Biochemist: A tryptophan on one of the target's strands, with arginines nearby, marks the site where the second helix of a 94-residue minibinder lies. The target is a PEP-CTERM sorting domain-containing protein from Pseudomonadota.

Its sequence is MFKKIAVATLLTGVAGIANAASLNYGWEDGVGTVLGSFNDDGMQYSNTDALAYSGNRALLIEDLSDQNTGTPQGYVAWVTGLADGDTVTAGFWAYDVSAGAAPSARIWGHYTTDDTDIESYAGSAGGNSTFSDGSGWSYLEYTWTFDSNGGERDGLVVESRFYDGGDAPTGAILIDDLSVTSSAGMITSPVPLPAAAWLFITGLAGVFGVRLRQRA

The starting binder is VTDNDSPFRFSLDVDIRPKDPEKASRKLRRYLRRHGAKGVRELERKIAEGLREKATTLEEARNVVQQAVDSFKDDWEHAGFRVTITWEVEPKDR

The predicted pose of the binder on its target:
């Protein structure tokens, strides 16, 4: 119902007034990693305090394998409730910690069909074809215009890609300061516990106590 | 199909095979046989369109090809295949 009514309102107020969504996530909670992954044989995703772009923590993505099974993809955000023409802009800083010749990180996306199953892959949405430059922190960014494929798709997963090359030795990248904005829908962050995620989101300087005081 | 009306030409060498060939089902092998060549022709068409619409420099042309190739690999890998693609792009006046 809300979506059907919002379609008419969205046509007049698409400038992000109603239902627009925004997420900034820097892995500072010490527990978030990724929402899911693909082509991840030998990959490890962890929340680290070894090096960060800002704050004290970042996502560490490690390739501990020398096998070429494709491009490993870590899902760092999931936007649902999207319709044709909605836009999603996402970006993050990437740092290639590996000694090597080439940048190894990209930002990409894929569609989903089922807003309860992040694994409901429905085609590649493309992304930024430029790799991180490999000489320090590089900002990777992309804007998607959502293509529902006739209404079959309803979501978009934002990916951090680690290009392992298959022939390269083990390597690692750091990801920090994820920013996602969407003209509609909802954004899921890589926090592993939904209740804990709500507490962190609403727990700024004691918002946690408001929930305990019987406010819905 | 490789002939297009952009200032660039490209070539592809595409290898699609089941991710685990010893365990590949008859259904998976039939899918590859029925759709592999068609899929590659569609990739070539998408690249030609992208080169015509989006590329004025060689760098832009390479980005068009790379994005199309990566999207193709994503779709086929999610369907249970391994895809290896070698490609080149160059200006037509060479």
């Amino acid at each position: 119902m809300f979506k059907k009514i919002a379609v008419a309102t969205l046509l007049t107020g698409v400038a992000g007034i109603a239902n627009a969504a925004s997420l900034n996530y820097g892995w500072e909670d010490g527990v978030g990693t990724v929402l899911g992954s693909f082509n991840d044989d030998g990959m490890q995703y962890s929340n680290t305090d070894a090096l960060a772009y800002s704050g004290n923590r970042a996502l560490l993505i490690e390739d501990l394998s020398d096998q070429n099974t494709g491009t490993p993809q870590g899902y760092v955000a999931w936007v649902t409730g999207l319709a044709d023409g909605d836009t999603v802009t996402a970006g993050f800083w990437a740092y290639d910690v590996s000694a090597g010749a080439a940048p190894s990180a990209r930002i990409w996306g894929h569609y989903t069909t089922d807003d309860t199953d992040i694994e409901s892959y429905a085609g590649s949405a493309g992304g930024n074809s430029t790799f991180s430059d490999g000489s320090g922190w590089s900002y990777l960014e992309y804007t998607w215009t959502f293509d529902s494929n006739g209404g079959e798709r309803d979501g978009l997963v934002v990916e951090s890609r680690f290009y392992d090359g298959g022939d390269a030795p083990t390597g690692a990248i750091l990801i920090d300061d994820l920013s996602v904005t969407s003209s509609a829908g909802m954004i899921t962050s890589p926090v592993p516990l939904p209740a804990a995620a709500w507490l962190f989101i609403t727990g700024l300087a004691g918002v946690f106590g408001v929930r305990l005081r019987q406010r819905a | 199909v490789t002939d297009n009306d952009s200032p660039f030409r490209f070539s592809l060498d595409v290898d699609i095979r089941p991710k685990d060939p010893e365990k590949a089902s008859r259904k998976l092998r039939r899918y590859l046989r029925r759709h592999g060549a068609k899929g590659v022709r569609e990739l070539e068409r998408k690249i030609a369109e992208g080169l015509r619409e989006k590329a004025t420099t060689l760098e832009e042309a390479r980005n068009v090809v790379q994005q199309a190739v990566d999207s193709f690999k994503d779709d086929w890998e999610h369907a249970g295949f391994r895809v290896t693609i070698t490609w080149e792009v160059e200006p037509k006046d060479r």

Structural biologist: All the structures and binding effects here are computed rather than measured, so they may be mistaken.

Biochemist: On that helix, the binder's H78 rests against the target's F38 and Y121. True or false: H78→R strengthens binding.

Structural biologist: False; predicted binding gets far weaker, and no reliable pose emerges. A long, charged arginine probably replaces a compact ring poorly beside these aromatics.

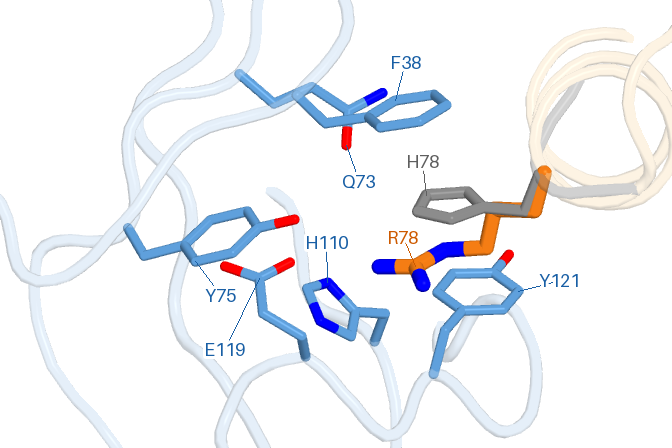
H78→R, with the old side chain gray, the new one orange, and target residues including F38 and Y121 blue. The close-ups each come from a single predicted structure, whose polar contacts are dashed; the discussion ignores those that don't recur across predictions.

Biochemist: The binder's D75 hydrogen-bonds to target Y121 and the backbone of S124. Does D75→E make this a weaker binder?

Structural biologist: Yes, much weaker in the prediction, with its placement uncertain. The charge is the same, so the extra carbon may push the carboxylate past its partners.

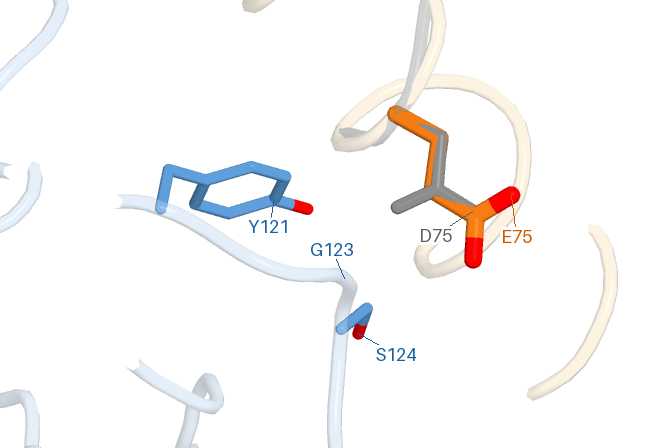
D75→E beside target Y121, G123 and S124.

Biochemist: Binder E77 lies against target F38 and hydrogen-bonds to N39. E77→H: good idea or bad?

Structural biologist: Bad; modelled binding drops sharply, leaving no trustworthy complex. Histidine may be unable to reach N39 as glutamate does.

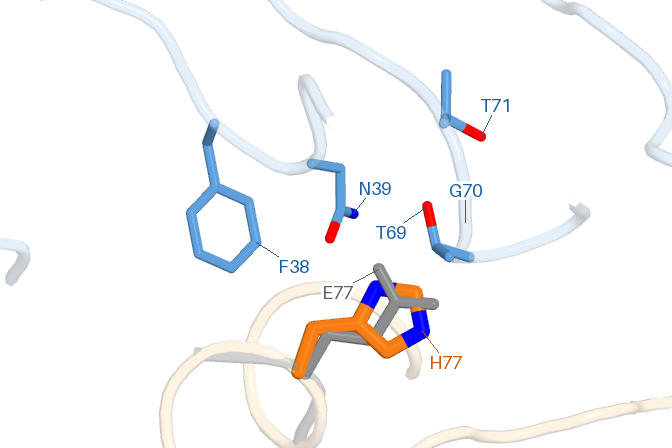
E77→H near target F38, N39 and T71.

Biochemist: Binder D70 forms a salt bridge with target R106 and touches that tryptophan, W108, while binder S71 hydrogen-bonds to target S124. True or false: D70→Y with S71→L improves binding.

Structural biologist: False; the pair is predicted to bind far worse, without a settled pose. Lost polar contacts or added bulk could be responsible, but neither change can be blamed separately.

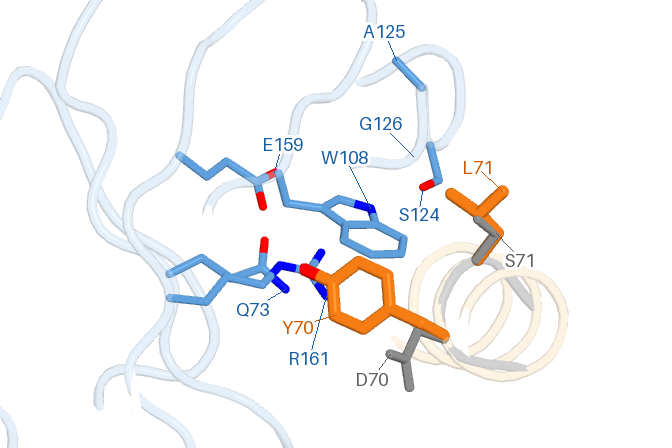
D70→Y and S71→L near target W108, S124 and R161.

Biochemist: Back to the binder's H78, against target F38 and Y121. Does H78→M weaken binding?

Structural biologist: Yes, greatly, by prediction, and the mutant has no convincing position on the target. Hydrophobicity alone seems insufficient there.

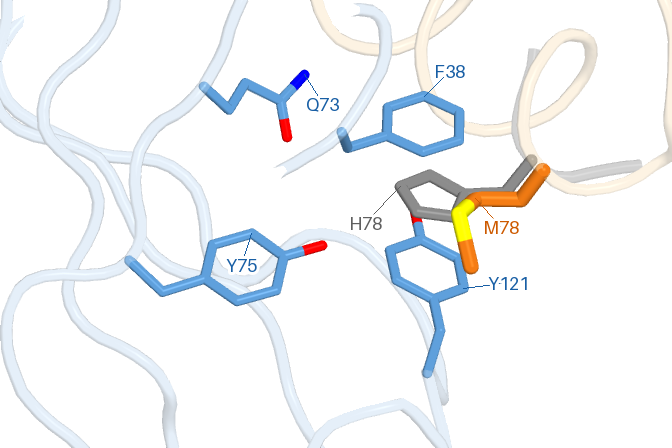
H78→M among target F38, Q73, Y75 and Y121.

Biochemist: And D75→V, replacing the aspartate that bonds to target Y121 and S124: good idea or bad?

Structural biologist: Bad; expected affinity falls steeply, and the binding mode is unresolved. Valine's side chain cannot form hydrogen bonds, which probably matters here.

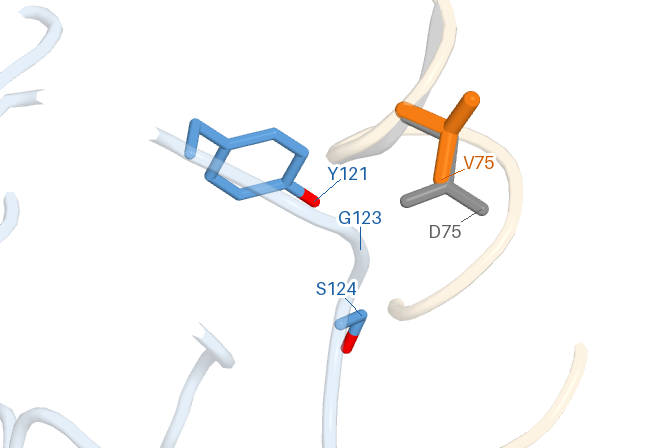
D75→V with target Y121, G123 and S124.

Biochemist: Binder E77 contacts target F38 and N39, and its neighbour H78 contacts F38 and Y121. True or false: E77→S plus H78→L tightens binding.

Structural biologist: False; computed binding is far poorer, with no dependable arrangement. Both changes could disturb the packing around F38, though their effects can't be separated. The starting design remains the incumbent, our best so far.

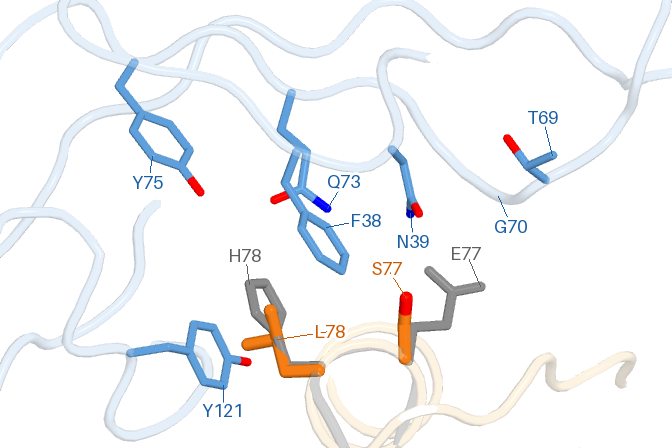
E77→S and H78→L near target F38, N39 and Y121.

Biochemist: Earlier in the helix, binder Q66 leans on target R106. Does Q66→D make a weaker binder?

Structural biologist: No, a far stronger one in the prediction, and it becomes the incumbent. D66 forms a salt bridge with R106, so matching the arginine's charge probably helps. Binder D70 also gains a salt bridge to target R161 and a hydrogen bond to Y163, and binder K73 settles against target T71.

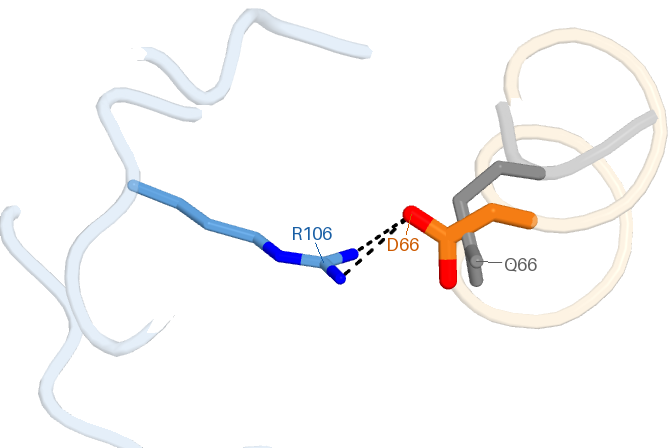
Q66→D beside target R106.

Biochemist: In this incumbent, H78 touches target F38 and Y121 and also hydrogen-bonds to Q73. Is H78→W a good idea or a bad one?

Structural biologist: Bad; predicted binding plunges, and the pose becomes doubtful. Tryptophan offers a ring and a hydrogen-bond donor, but is probably too large for histidine's place.

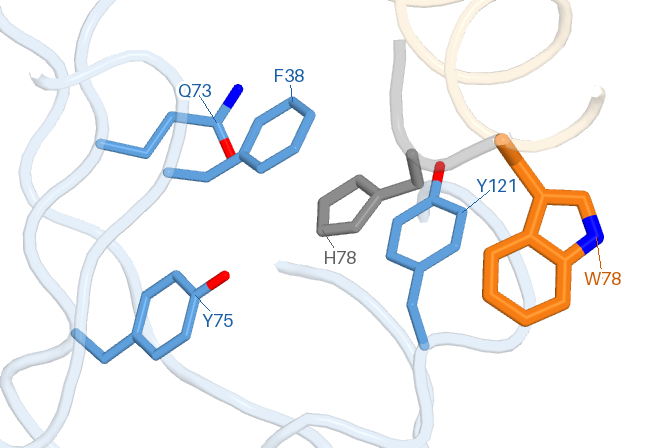
H78→W among target F38, Q73, Y75 and Y121.

Biochemist: K19, in a binder loop, hydrogen-bonds to target N39. True or false: K19→I strengthens binding.

Structural biologist: False; modelled binding is essentially unchanged, so K19 stays. I19 makes no lasting contact, and target T71 now touches binder E77 in place of D74. The lysine's hydrogen bond appears dispensable.

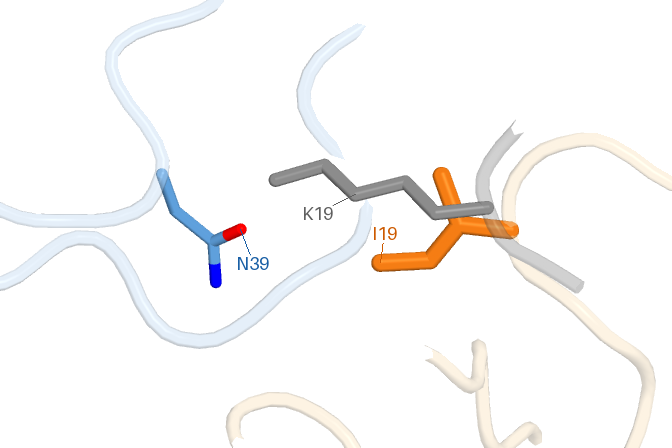
K19→I beside target N39.

Biochemist: Does H78→V weaken binding, given the histidine's contacts with target F38, Y121 and Q73?

Structural biologist: Yes, the computed loss is large, with no credible pose. Small, large, charged and hydrophobic replacements all fare badly, suggesting that histidine's shape and polarity matter together.

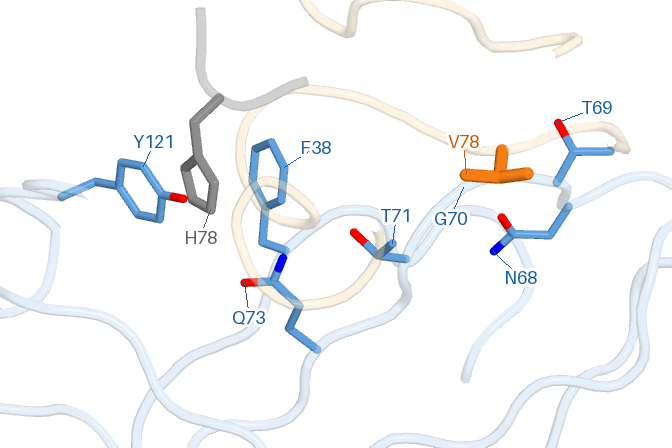
H78→V near target F38, Q73 and Y121.

Biochemist: Binder D70 now pairs with target R106 and R161, touches W108 and Y163, and hydrogen-bonds to that tyrosine. D70→W: good idea or bad?

Structural biologist: Good; predicted affinity rises, making this the incumbent. W70 lies against target T71, W108 and Y163, and binder Q67 gains a hydrogen bond to target S129, although binder K73 and D74 lose contacts with T71. Broad aromatic packing apparently outweighs the lost salt bridges, perhaps because D66 already pairs with R106.

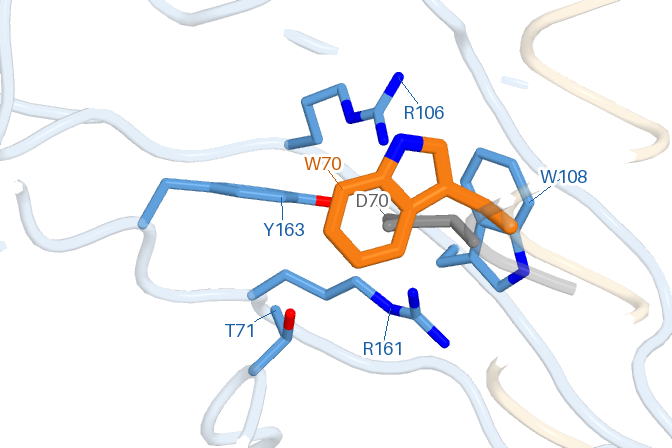
D70→W among target T71, R106, W108, R161 and Y163.

Biochemist: Binder Q67 rests on target W108 and hydrogen-bonds to S129 and the G127 backbone; binder E77 still meets target F38 and N39. True or false: Q67→F with E77→R improves binding.

Structural biologist: False; expected binding is much weaker, and the complex is ill defined. Phenylalanine gives up glutamine's hydrogen bonds and arginine reverses a charge, so either could be responsible.

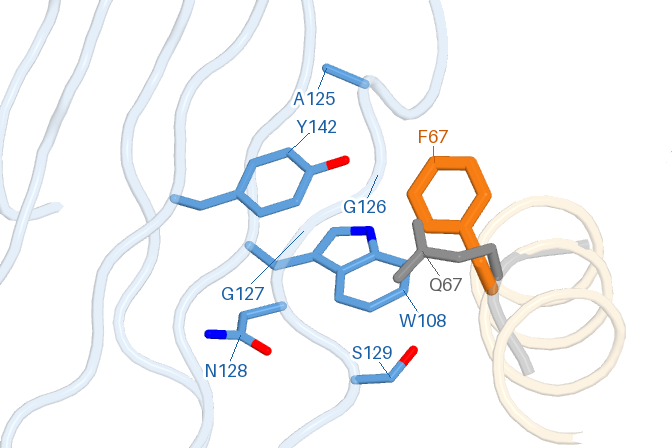
Q67→F near target W108, G127 and S129.

Biochemist: Binder D75 still bonds to target Y121 and the S124 backbone. Does D75→N make a weaker binder?

Structural biologist: Yes, far weaker as modelled, with no secure placement. Asparagine is similar in size, but loses the charge and swaps an acceptor for a donor, which may spoil those bonds.

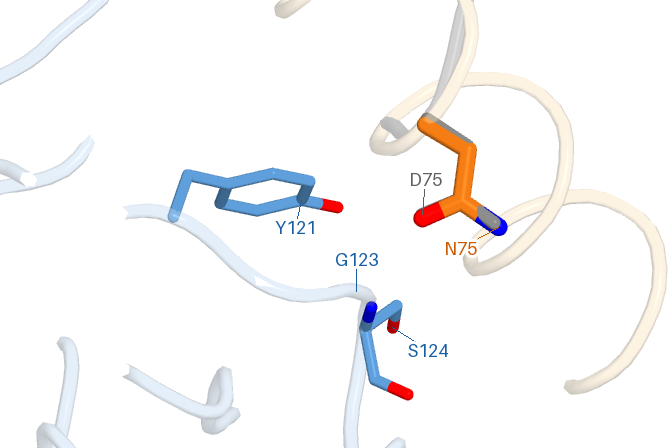
D75→N beside target Y121, G123 and S124.

Biochemist: What about Q67→Y alone, where glutamine contacts target W108, G127 and S129: good idea or bad?

Structural biologist: Bad; computed binding drops a long way, and the pose can't be trusted. A rigid ring probably cannot reproduce the slender amide's bonds to that target loop.

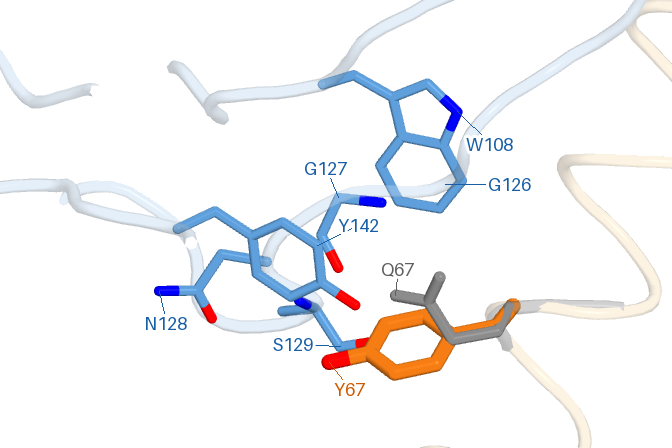
Q67→Y with target W108, G127 and S129.

Biochemist: True or false: D75→A, trimming the side chain that bonds to target Y121 and S124, strengthens binding.

Structural biologist: False; the prediction is far worse and gives no clear pose. Taken with glutamate, valine and asparagine, this suggests the position needs a carboxylate at aspartate's reach.

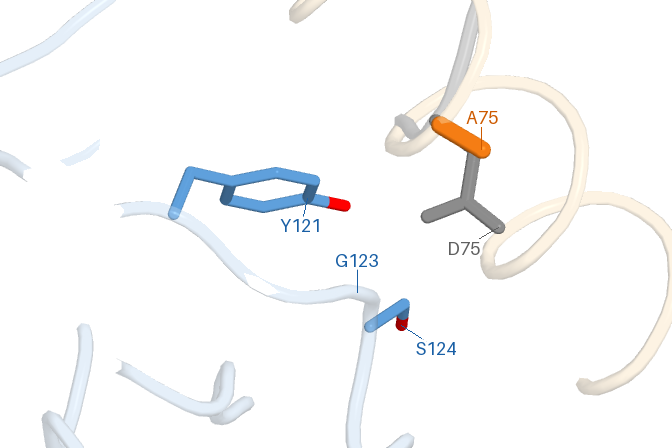
D75→A near target Y121, G123 and S124.

Biochemist: On the same binder helix, R62 has no persistent target contact, and K73 only grazes target T71. Do R62→F and K73→H together weaken binding?

Structural biologist: No, predicted binding is stronger, and both join the incumbent. F62 just brushes target S129, H73 skims T71, and binder D74 now sits near the like-charged target E159. These contacts don't explain the gain, and neither change can take sole credit.

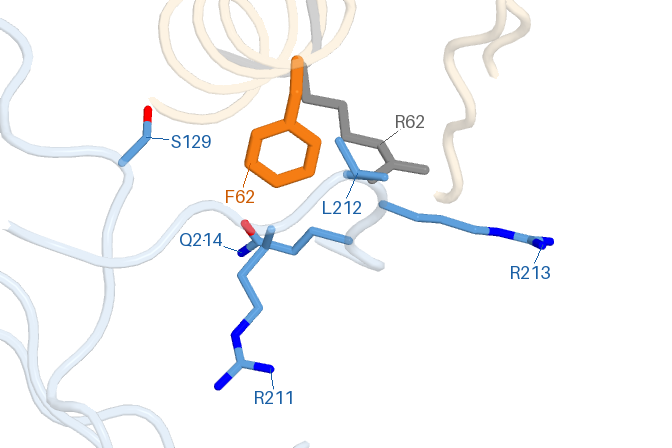
R62→F with target residues including S129 and R213.

Biochemist: Binder W70 sits against target T71, W108 and Y163. W70→D, restoring the aspartate: good idea or bad?

Structural biologist: Bad; modelled binding drops, so W70 stays. D70 regains the salt bridge to target R106 and touches W108, but lacks the packing against T71 and Y163. That again suggests the larger aromatic surface is worth more here than the charge.

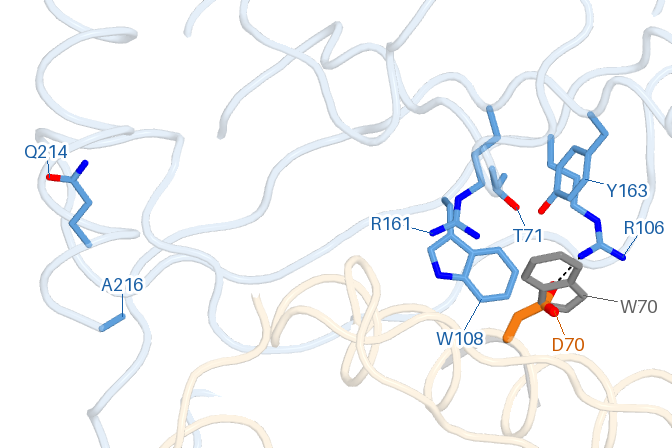
W70→D among target T71, R106, W108, R161 and Y163.

Biochemist: Which design comes out best overall?

Structural biologist: The one carrying R62→F, Q66→D, D70→W and K73→H. It is predicted to bind far better than the start, with a confidently modelled interface.

Its sequence is VTDNDSPFRFSLDVDIRPKDPEKASRKLRRYLRRHGAKGVRELERKIAEGLREKATTLEEAFNVVDQAVWSFHDDWEHAGFRVTITWEVEPKDR

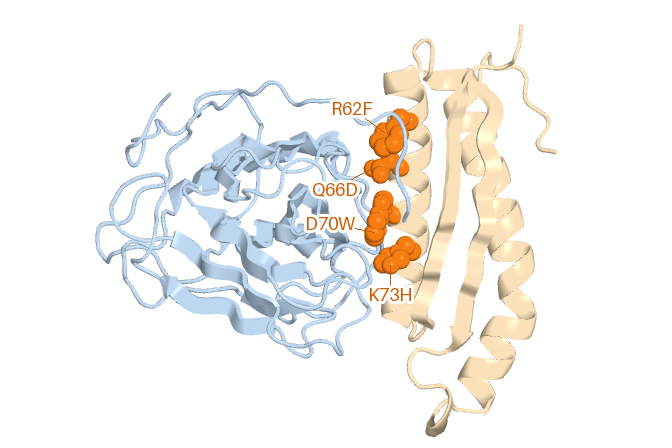
The final complex, with the target pale blue, the binder pale orange, and side chains that differ from the start as orange spheres.

Biochemist: So what does this target want from a binder?

Structural biologist: The predictions favor a helix with aspartate at 66 facing target R106, and tryptophan at 70 against target T71, W108 and Y163. They also favor closely fitted polar side chains: Q67 for the target's G127 and S129, D75 for its Y121 and S124, and H78 beside its F38 and Y121. Binder E77 looks worth keeping against target F38 and N39, though only histidine replaces it in a single mutant.

Binder S71 bonds to target S124, and binder D74 to target W108 and R161, but no mutant isolates either. The binder's F62 and H73 are favored as a pair, for unclear reasons, while position 19 tolerates isoleucine. The predictions argue against an aromatic ring at 67, any shift in length or charge at 75, and trading the histidine at 78 for bulk, charge or plain hydrophobicity.